# Varying a helical minibinder against cotton MIC-3

The starting design was a 91-residue minibinder that laid its second helix across strands of its target, MIC-3 from Gossypium. All structures and binding effects here were computed, not measured, and may be mistaken.

Starting binder: NSDFDQYLLRALRRYDEKMAEFRKAVKEGNVKAVDRLYNYIDDMIDAHDFVLNGYIERDGLDDKKALVDRIIKEQQEELNKIYDKFKAENN

Target: MACPPTHKVVKGELKNGSDDCLASLMYSNYQGAPVTIKKDSLPTPFAQNMLVDGLYGGLVYDVVRVKWIILWTTDCKVATKIIPTENHIVWEDIVSILQPYDSSDNLPLSCGGAFSAEAHIHANGDGSLNLTAQIMWSGCK

This is the structural model for those sequences.
């Protein structure tokens, strides 16, 4: 093939650093996301094909008390957000916090604990994207 | 069973499904669809390779490495052989 088209594969790892909570997939707009991310496990590998006509990749995990949202673009912007389980996702708010390379969030809980999340994205030398994300919880039971 | 086994089964199914679409586009002579599906499947093989090797490393499944390498090599060769023939005949 003399001139291959450019497509983006996102490759990466997801980590559930919460003490007691299984992370269960609620939403993904591309196939390939892990259905569950076990607590205290080594990072879970994931990869997704991003078609040229898609502007965003997105994941939502249910982590018992919260929804954990990860959104990214093919131009190396990322957003992560934690919202209480009872809240609806307002996608416009998530899009508004997309920023280059790194995103984080912290959600204090009324019981004295907190969730924190971070996500990192960068372009690899081969034209694919590397995405890593983690949720952490320390708190009440 | 294991995360490796579950992902491998899904990866094999995804490949078979997209290759069927690709072969249909090739048979119909649909150049745009053939190019689009080639790129999709090429990227999908790359994604499958990454995740399967990720599980091998995470779960200490070194005895599965040869199997994964063979599957990925065979899929890439099959895709490229069909695509290269199509492009040579329809340029």
């Amino acid at each position: 093939m003399a001139c291959p088209p450019t497509h983006k594969v996102v490759k990466g790892e997801l980590k559930n650093g919460s003490d007691d909570c299984l992370a269960s997939l609620m939403y993904s707009n591309y196939q390939g996301a892990p259905v569950t991310i076990k607590k205290d496990s080594l990072p879970t590998p994931f990869a997704q094909n991003m078609l040229v006509d898609g502007l965003y990749g997105g994941l939502v995990y249910d982590v018992v008390r919260v929804k954990w949202i990860i959104l990214w673009t093919t131009d190396c912007k990322v957003a992560t957000k934690i919202i209480p389980t009872e809240n609806h996702i307002v996608w416009e708010d998530i899009v508004s916090i997309l920023q280059p390379y790194d995103s984080s969030d912290n959600l204090p809980l009324s019981c004295g604990g907190a969730f924190s999340a971070e996500a990192h994205i960068h372009a690899n030398g081969d034209g694919s994207l590397n995405l890593t994300a983690q949720i952490m919880w320390s708190g009440c039971k | 069973n294991s995360d490796f086994d579950q992902y491998l089964l899904r990866a094999l199914r995804r490949y078979d499904e997209k290759m069927a679409e690709f072969r249909k586009a090739v048979k119909e002579g649909n150049v745009k669809a053939v190019d689009r599906l080639y790129n999709y499947i090429d990227d999908m093989i790359d994604a499958h390779d990454f995740v399967l090797n990720g599980y091998i490393e995470r779960d200490g499944l070194d005895d599965k490495k040869a199997l994964v390498d063979r599957i990925i090599k065979e899929q890439q060769e099959e895709l490229n052989k069909i695509y290269d023939k199509f492009k040579a005949e329809n340029n």

Along helix 2, binder Y40 met target N49 and L51, binder D43 rested on target V9, and binder D46 formed a salt bridge with target K11. Further along, binder A47, F50, V51 and Y55 covered target K11, G12 and P45 through A47, while binder R58 reached target L42 and T44. From helix 1, binder R14 touched target Q31. Each candidate was compared with the template, the best design up to that point.

## Y to H at position 55

This mutation appeared to impair predicted binding severely. Binder Y55 had rested against target P45, and with histidine no reliable complex emerged. Aromatic rings stack well on proline, and the smaller, more polar histidine was probably a poor substitute.

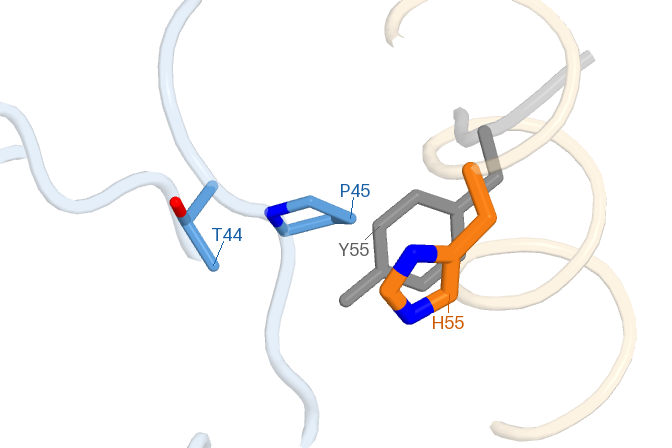
Y to H at position 55 near target T44 and P45, with the old side chain gray, the new one orange and target residues blue. Each close-up shows one of several predicted models, with close polar atoms joined by dashes; the text counts only contacts that most of the models share.

## D to N at position 46

Against the target, the N46 form was predicted to perform far worse than the template. Binder D46 had paired with target K11, despite the like charge of target D126 nearby. The candidate could not be placed with confidence, perhaps because asparagine gave up the salt bridge and offered nothing in exchange.

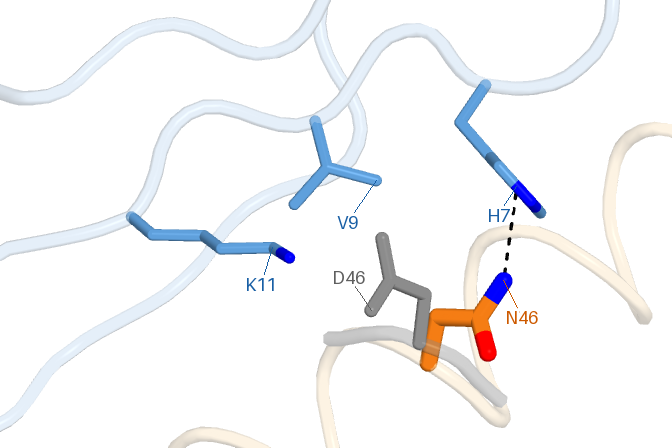
D to N at position 46, with target H7, V9 and K11.

## D to K at position 43

Computationally, the binder carrying K43 bound more favorably, and it became the template. Lysine kept aspartate's contact with target V9 and also reached target H7. Its long hydrocarbon stem plausibly covered this strand better, although binder Y40 lost touch with target L51, and binder A47 eased away from target A47.

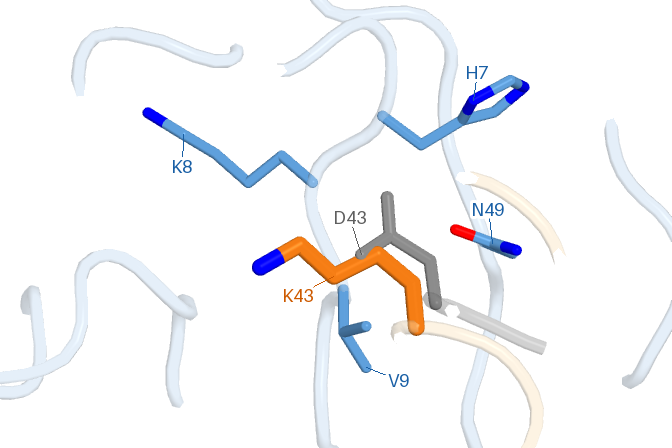
D to K at position 43, with target H7, K8, V9 and N49.

## Y to Q at position 83

With Q83, the binder's predicted hold loosened sharply. Binder Y83, in helix 3, had made no lasting target contact, so the interface did not explain why the candidate's placement became uncertain. The ring may have supported the binder's own fold.

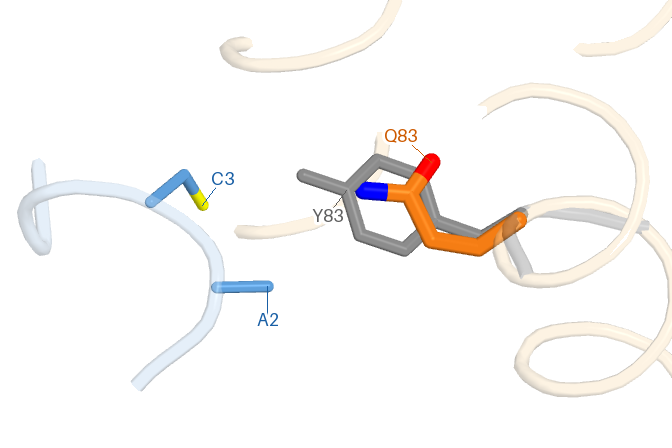
Y to Q at position 83, laid onto the template's pose, with target A2 and C3.

## K to G at position 43

Glycine appeared to weaken modelled binding greatly. It removed the side chain that had covered target H7 and V9, and no dependable arrangement remained. Its flexibility may also have destabilized helix 2.

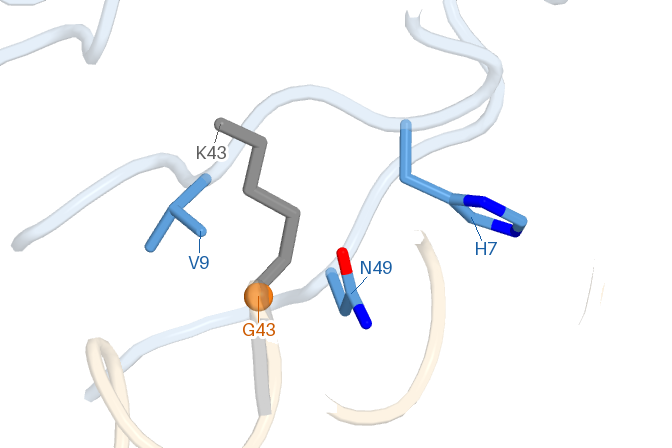
K to G at position 43, laid onto the template's pose, with target H7, V9 and N49.

## N to L at position 39 and Y to S at position 40

This double mutant performed far worse than the template in prediction. Binder N39 had touched target P5 and hydrogen-bonded to target T6 and H7, whereas leucine, with no polar group, made no persistent contact. Serine kept the backbone hydrogen bond to target N49 but lost tyrosine's packing against target H7 and N49. Binder K43 also lost target H7. Either mutation could have been responsible.

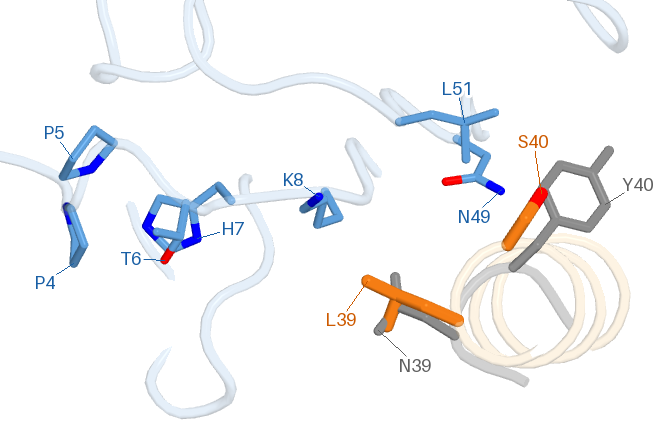
N to L at position 39 and Y to S at position 40, with target P4 through K8, N49 and L51.

## F to E at position 50

Computationally, the binder carrying E50 bound far less favorably than the template. Binder F50 had lain over target K11 and G12, and glutamate left the binding mode unresolved. Although an acid might pair with lysine, this patch seemed to need a broad ring against the lysine stem and glycine backbone.

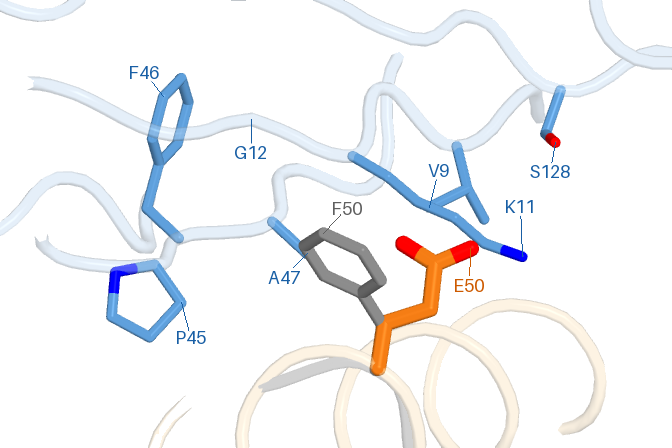
F to E at position 50, laid onto the template's pose, with target residues including K11, G12 and F46.

## M to Q at position 44

With Q44, the predicted hold tightened, and this candidate became the template, retaining K43. Both methionine and glutamine only grazed target N49, so the contacts did not account for the gain. An amide may simply have suited that polar neighbor better.

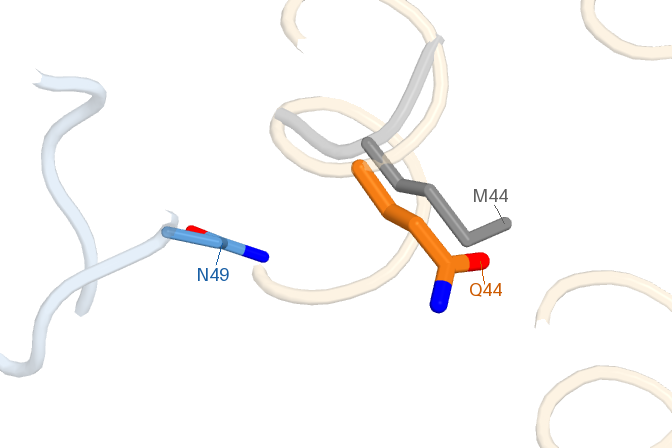
M to Q at position 44, with target N49.

## N to D at position 39

Aspartate appeared to have little effect on predicted binding and was not kept. It preserved the contact with target P5 and the hydrogen bonds to target T6 and the H7 backbone, losing the bond to the H7 side chain. A small hydrogen-bond acceptor seemed sufficient here.

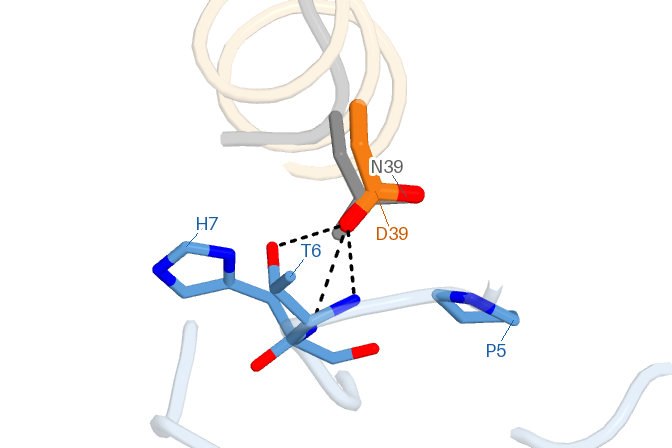
N to D at position 39, with target P5, T6 and H7.

## R to L at position 10 and H to D at position 48

Against the target, this form was predicted to outperform the template, and both mutations were carried forward. In helix 1, binder L10 settled against target Q31, where arginine had made no stable contact. Position 48 made no steady contact with either side chain.

Elsewhere, binder Y7 gained target G32, binder R14 hydrogen-bonded to the backbone of target Q31, and binder Q44 bonded to target N49, while binder V51 lost target P45. Helix 1 seemed better seated on the target loop, but neither mutation could be credited alone.

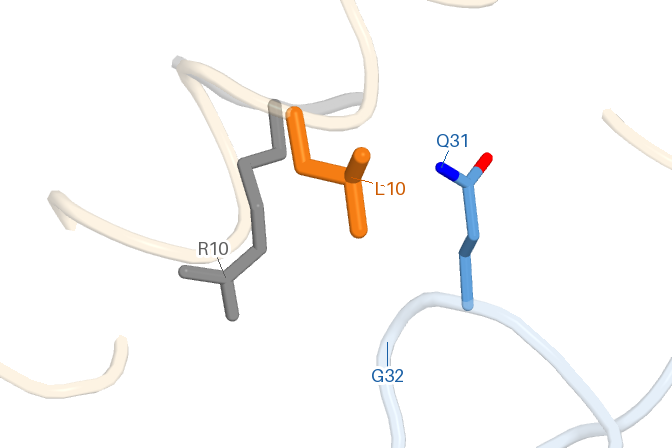
R to L at position 10, with target Q31 and G32.

## R to K at position 14 and E to L at position 57

Computationally, the binder carrying this pair bound less favorably than the template. Binder K14 merely brushed target Q31, losing the backbone hydrogen bond that the longer arginine had made. Position 57 stayed at the fringe of target L42. Binder F50 also lost target F46, and binder R58 lost target P43.

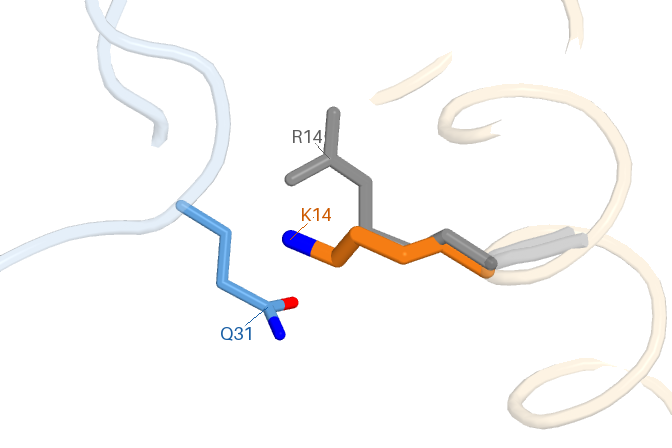
R to K at position 14, with target Q31.

## V to W at position 51

With W51, the modelled hold loosened drastically. Binder V51 had fitted against target F46 and A47, and the candidate found no convincing seat. Tryptophan was probably too bulky where the helix ran close to the strand.

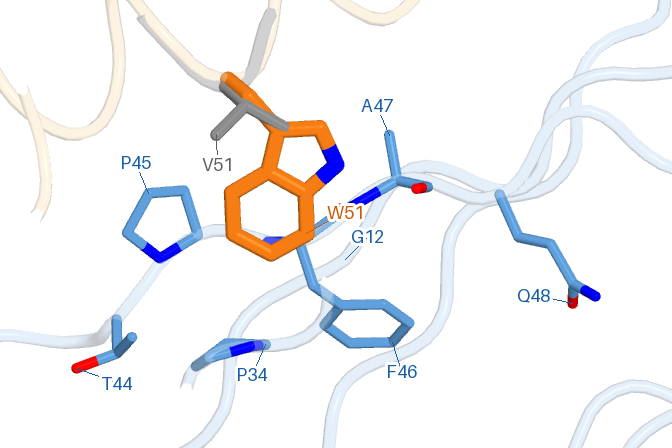
V to W at position 51, laid onto the template's pose, with target residues including P45, F46 and A47.

## A to K at position 47

Lysine here appeared to impair predicted binding severely. Binder A47 had only skimmed target V9 and A47, yet its replacement left no trustworthy complex. A light contact need not mean spare room, and a long, charged side chain may have wedged the surfaces apart.

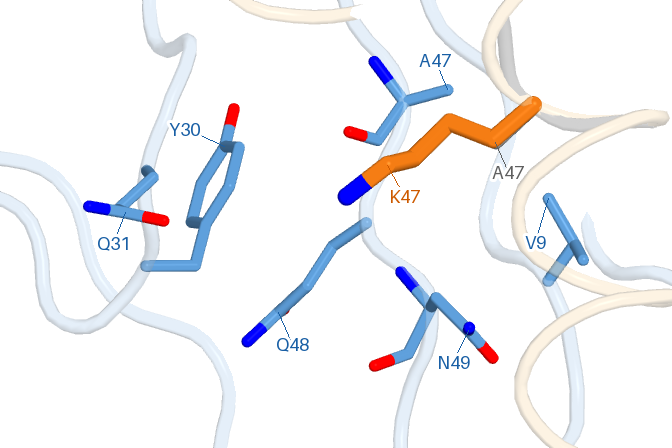
A to K at binder position 47, laid onto the template's pose, with target residues including V9, A47 and N49.

## E to L at position 57

The L57 form performed on a par with the template in prediction and was set aside. Like glutamate, leucine scarcely reached target L42. This suggested that R to K at position 14 had caused the earlier pair's decline.

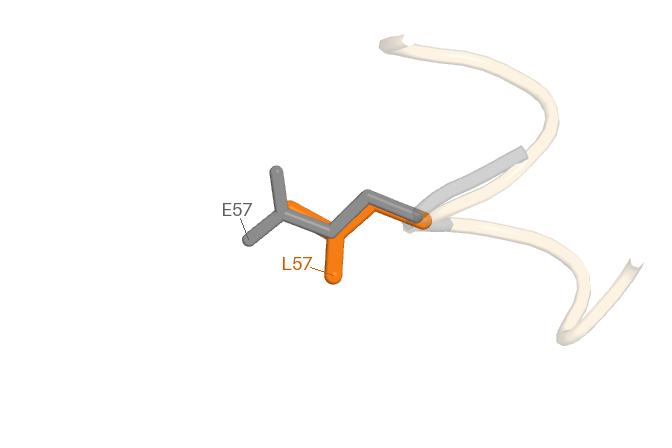
E to L at position 57, with no target residue close enough to draw.

## D to Y at position 46

Computationally, the binder carrying Y46 bound comparably to the template, which kept D46. Tyrosine traded the salt bridge for packing against target V9, K11 and S128 and hydrogen bonds to target K11, D126 and S128. Binder A47 gained target V9, while binder F50 lost target F46. Read beside the asparagine result, this implied that the charge was dispensable if other contacts replaced it.

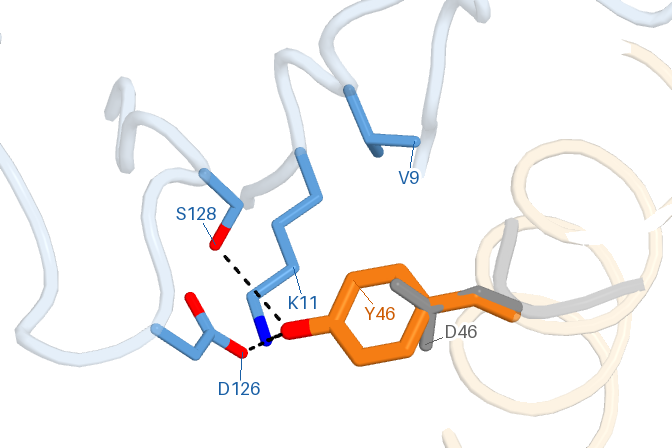
D to Y at position 46, with target V9, K11, D126 and S128.

## L to I at position 10 and F to W at position 50

With these mutations, the predicted hold was essentially unchanged, and neither was kept. Binder I10 leaned on target G32 instead of Q31. Binder W50 lay against target K11 and E13 and hydrogen-bonded to the backbone of target G12 and F46. Both positions seemed to accept similar side chains, though opposing effects could have cancelled.

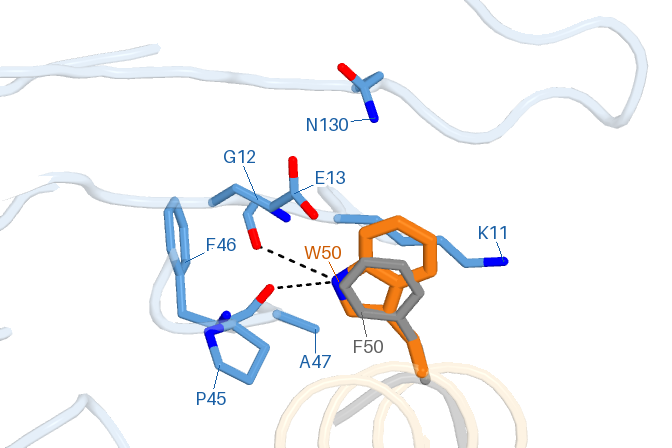
F to W at position 50, with target residues including K11, G12, E13 and F46.

## Y to L at position 40 and A to S at position 47

This pair appeared to impair predicted binding and was dropped. Binder L40 kept the backbone hydrogen bond to target N49 but lost the ring's packing on target H7 and N49, while binder S47 made only glancing contacts. Binder N39 lost its bond to the backbone of target H7, although binder R58 gained packing on target T44. The missing ring was a plausible cause, but it was never tested alone.

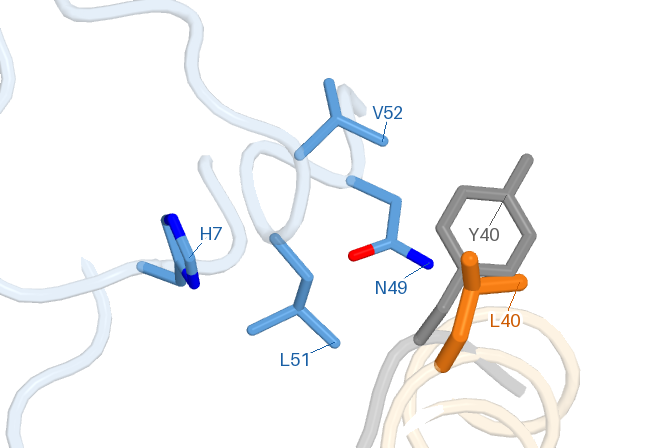
Y to L at position 40, with target H7, N49, L51 and V52.

## The final design and what MIC-3 favored

The best design combined R to L at position 10, D to K at position 43, M to Q at position 44 and H to D at position 48. It was predicted to bind far better than the start, with a confidently modelled interface.

Final binder: NSDFDQYLLLALRRYDEKMAEFRKAVKEGNVKAVDRLYNYIDKQIDADDFVLNGYIERDGLDDKKALVDRIIKEQQEELNKIYDKFKAENN

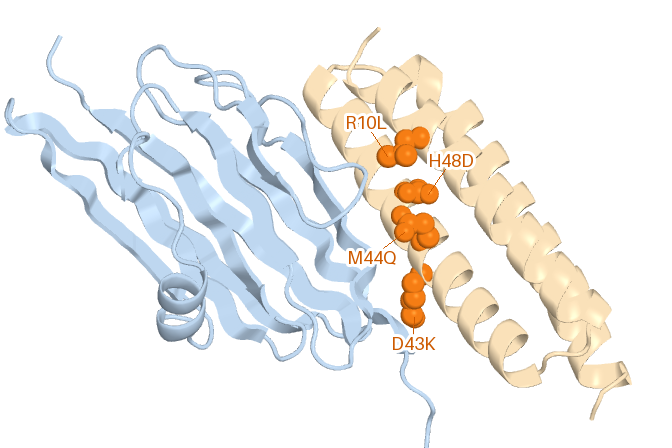
The final complex, with the target pale blue, the binder pale orange and side chains that differ from the start as orange spheres.

The predictions favored an interface carried by helix 2, with aromatic rings at binder position 50, over target K11 and G12, at 55, against target P45, and probably at 40, beside target H7 and N49. They preferred compact residues at binder positions 47 and 51 and a long lysine at 43, across target H7 and V9.

The favored polar residues were a small acceptor at binder position 39, glutamine at 44, and a partner for target K11 at 46, either aspartate or tyrosine. On helix 1, arginine at 14 and possibly a branched hydrophobic residue at 10 suited the target's Q31 and G32 loop.

The binder changes to avoid, according to the predictions, were bulk at 47 or 51, glycine at 43, asparagine at 46, glutamate at 50, histidine at 55 and, even without a steady target contact, glutamine at 83.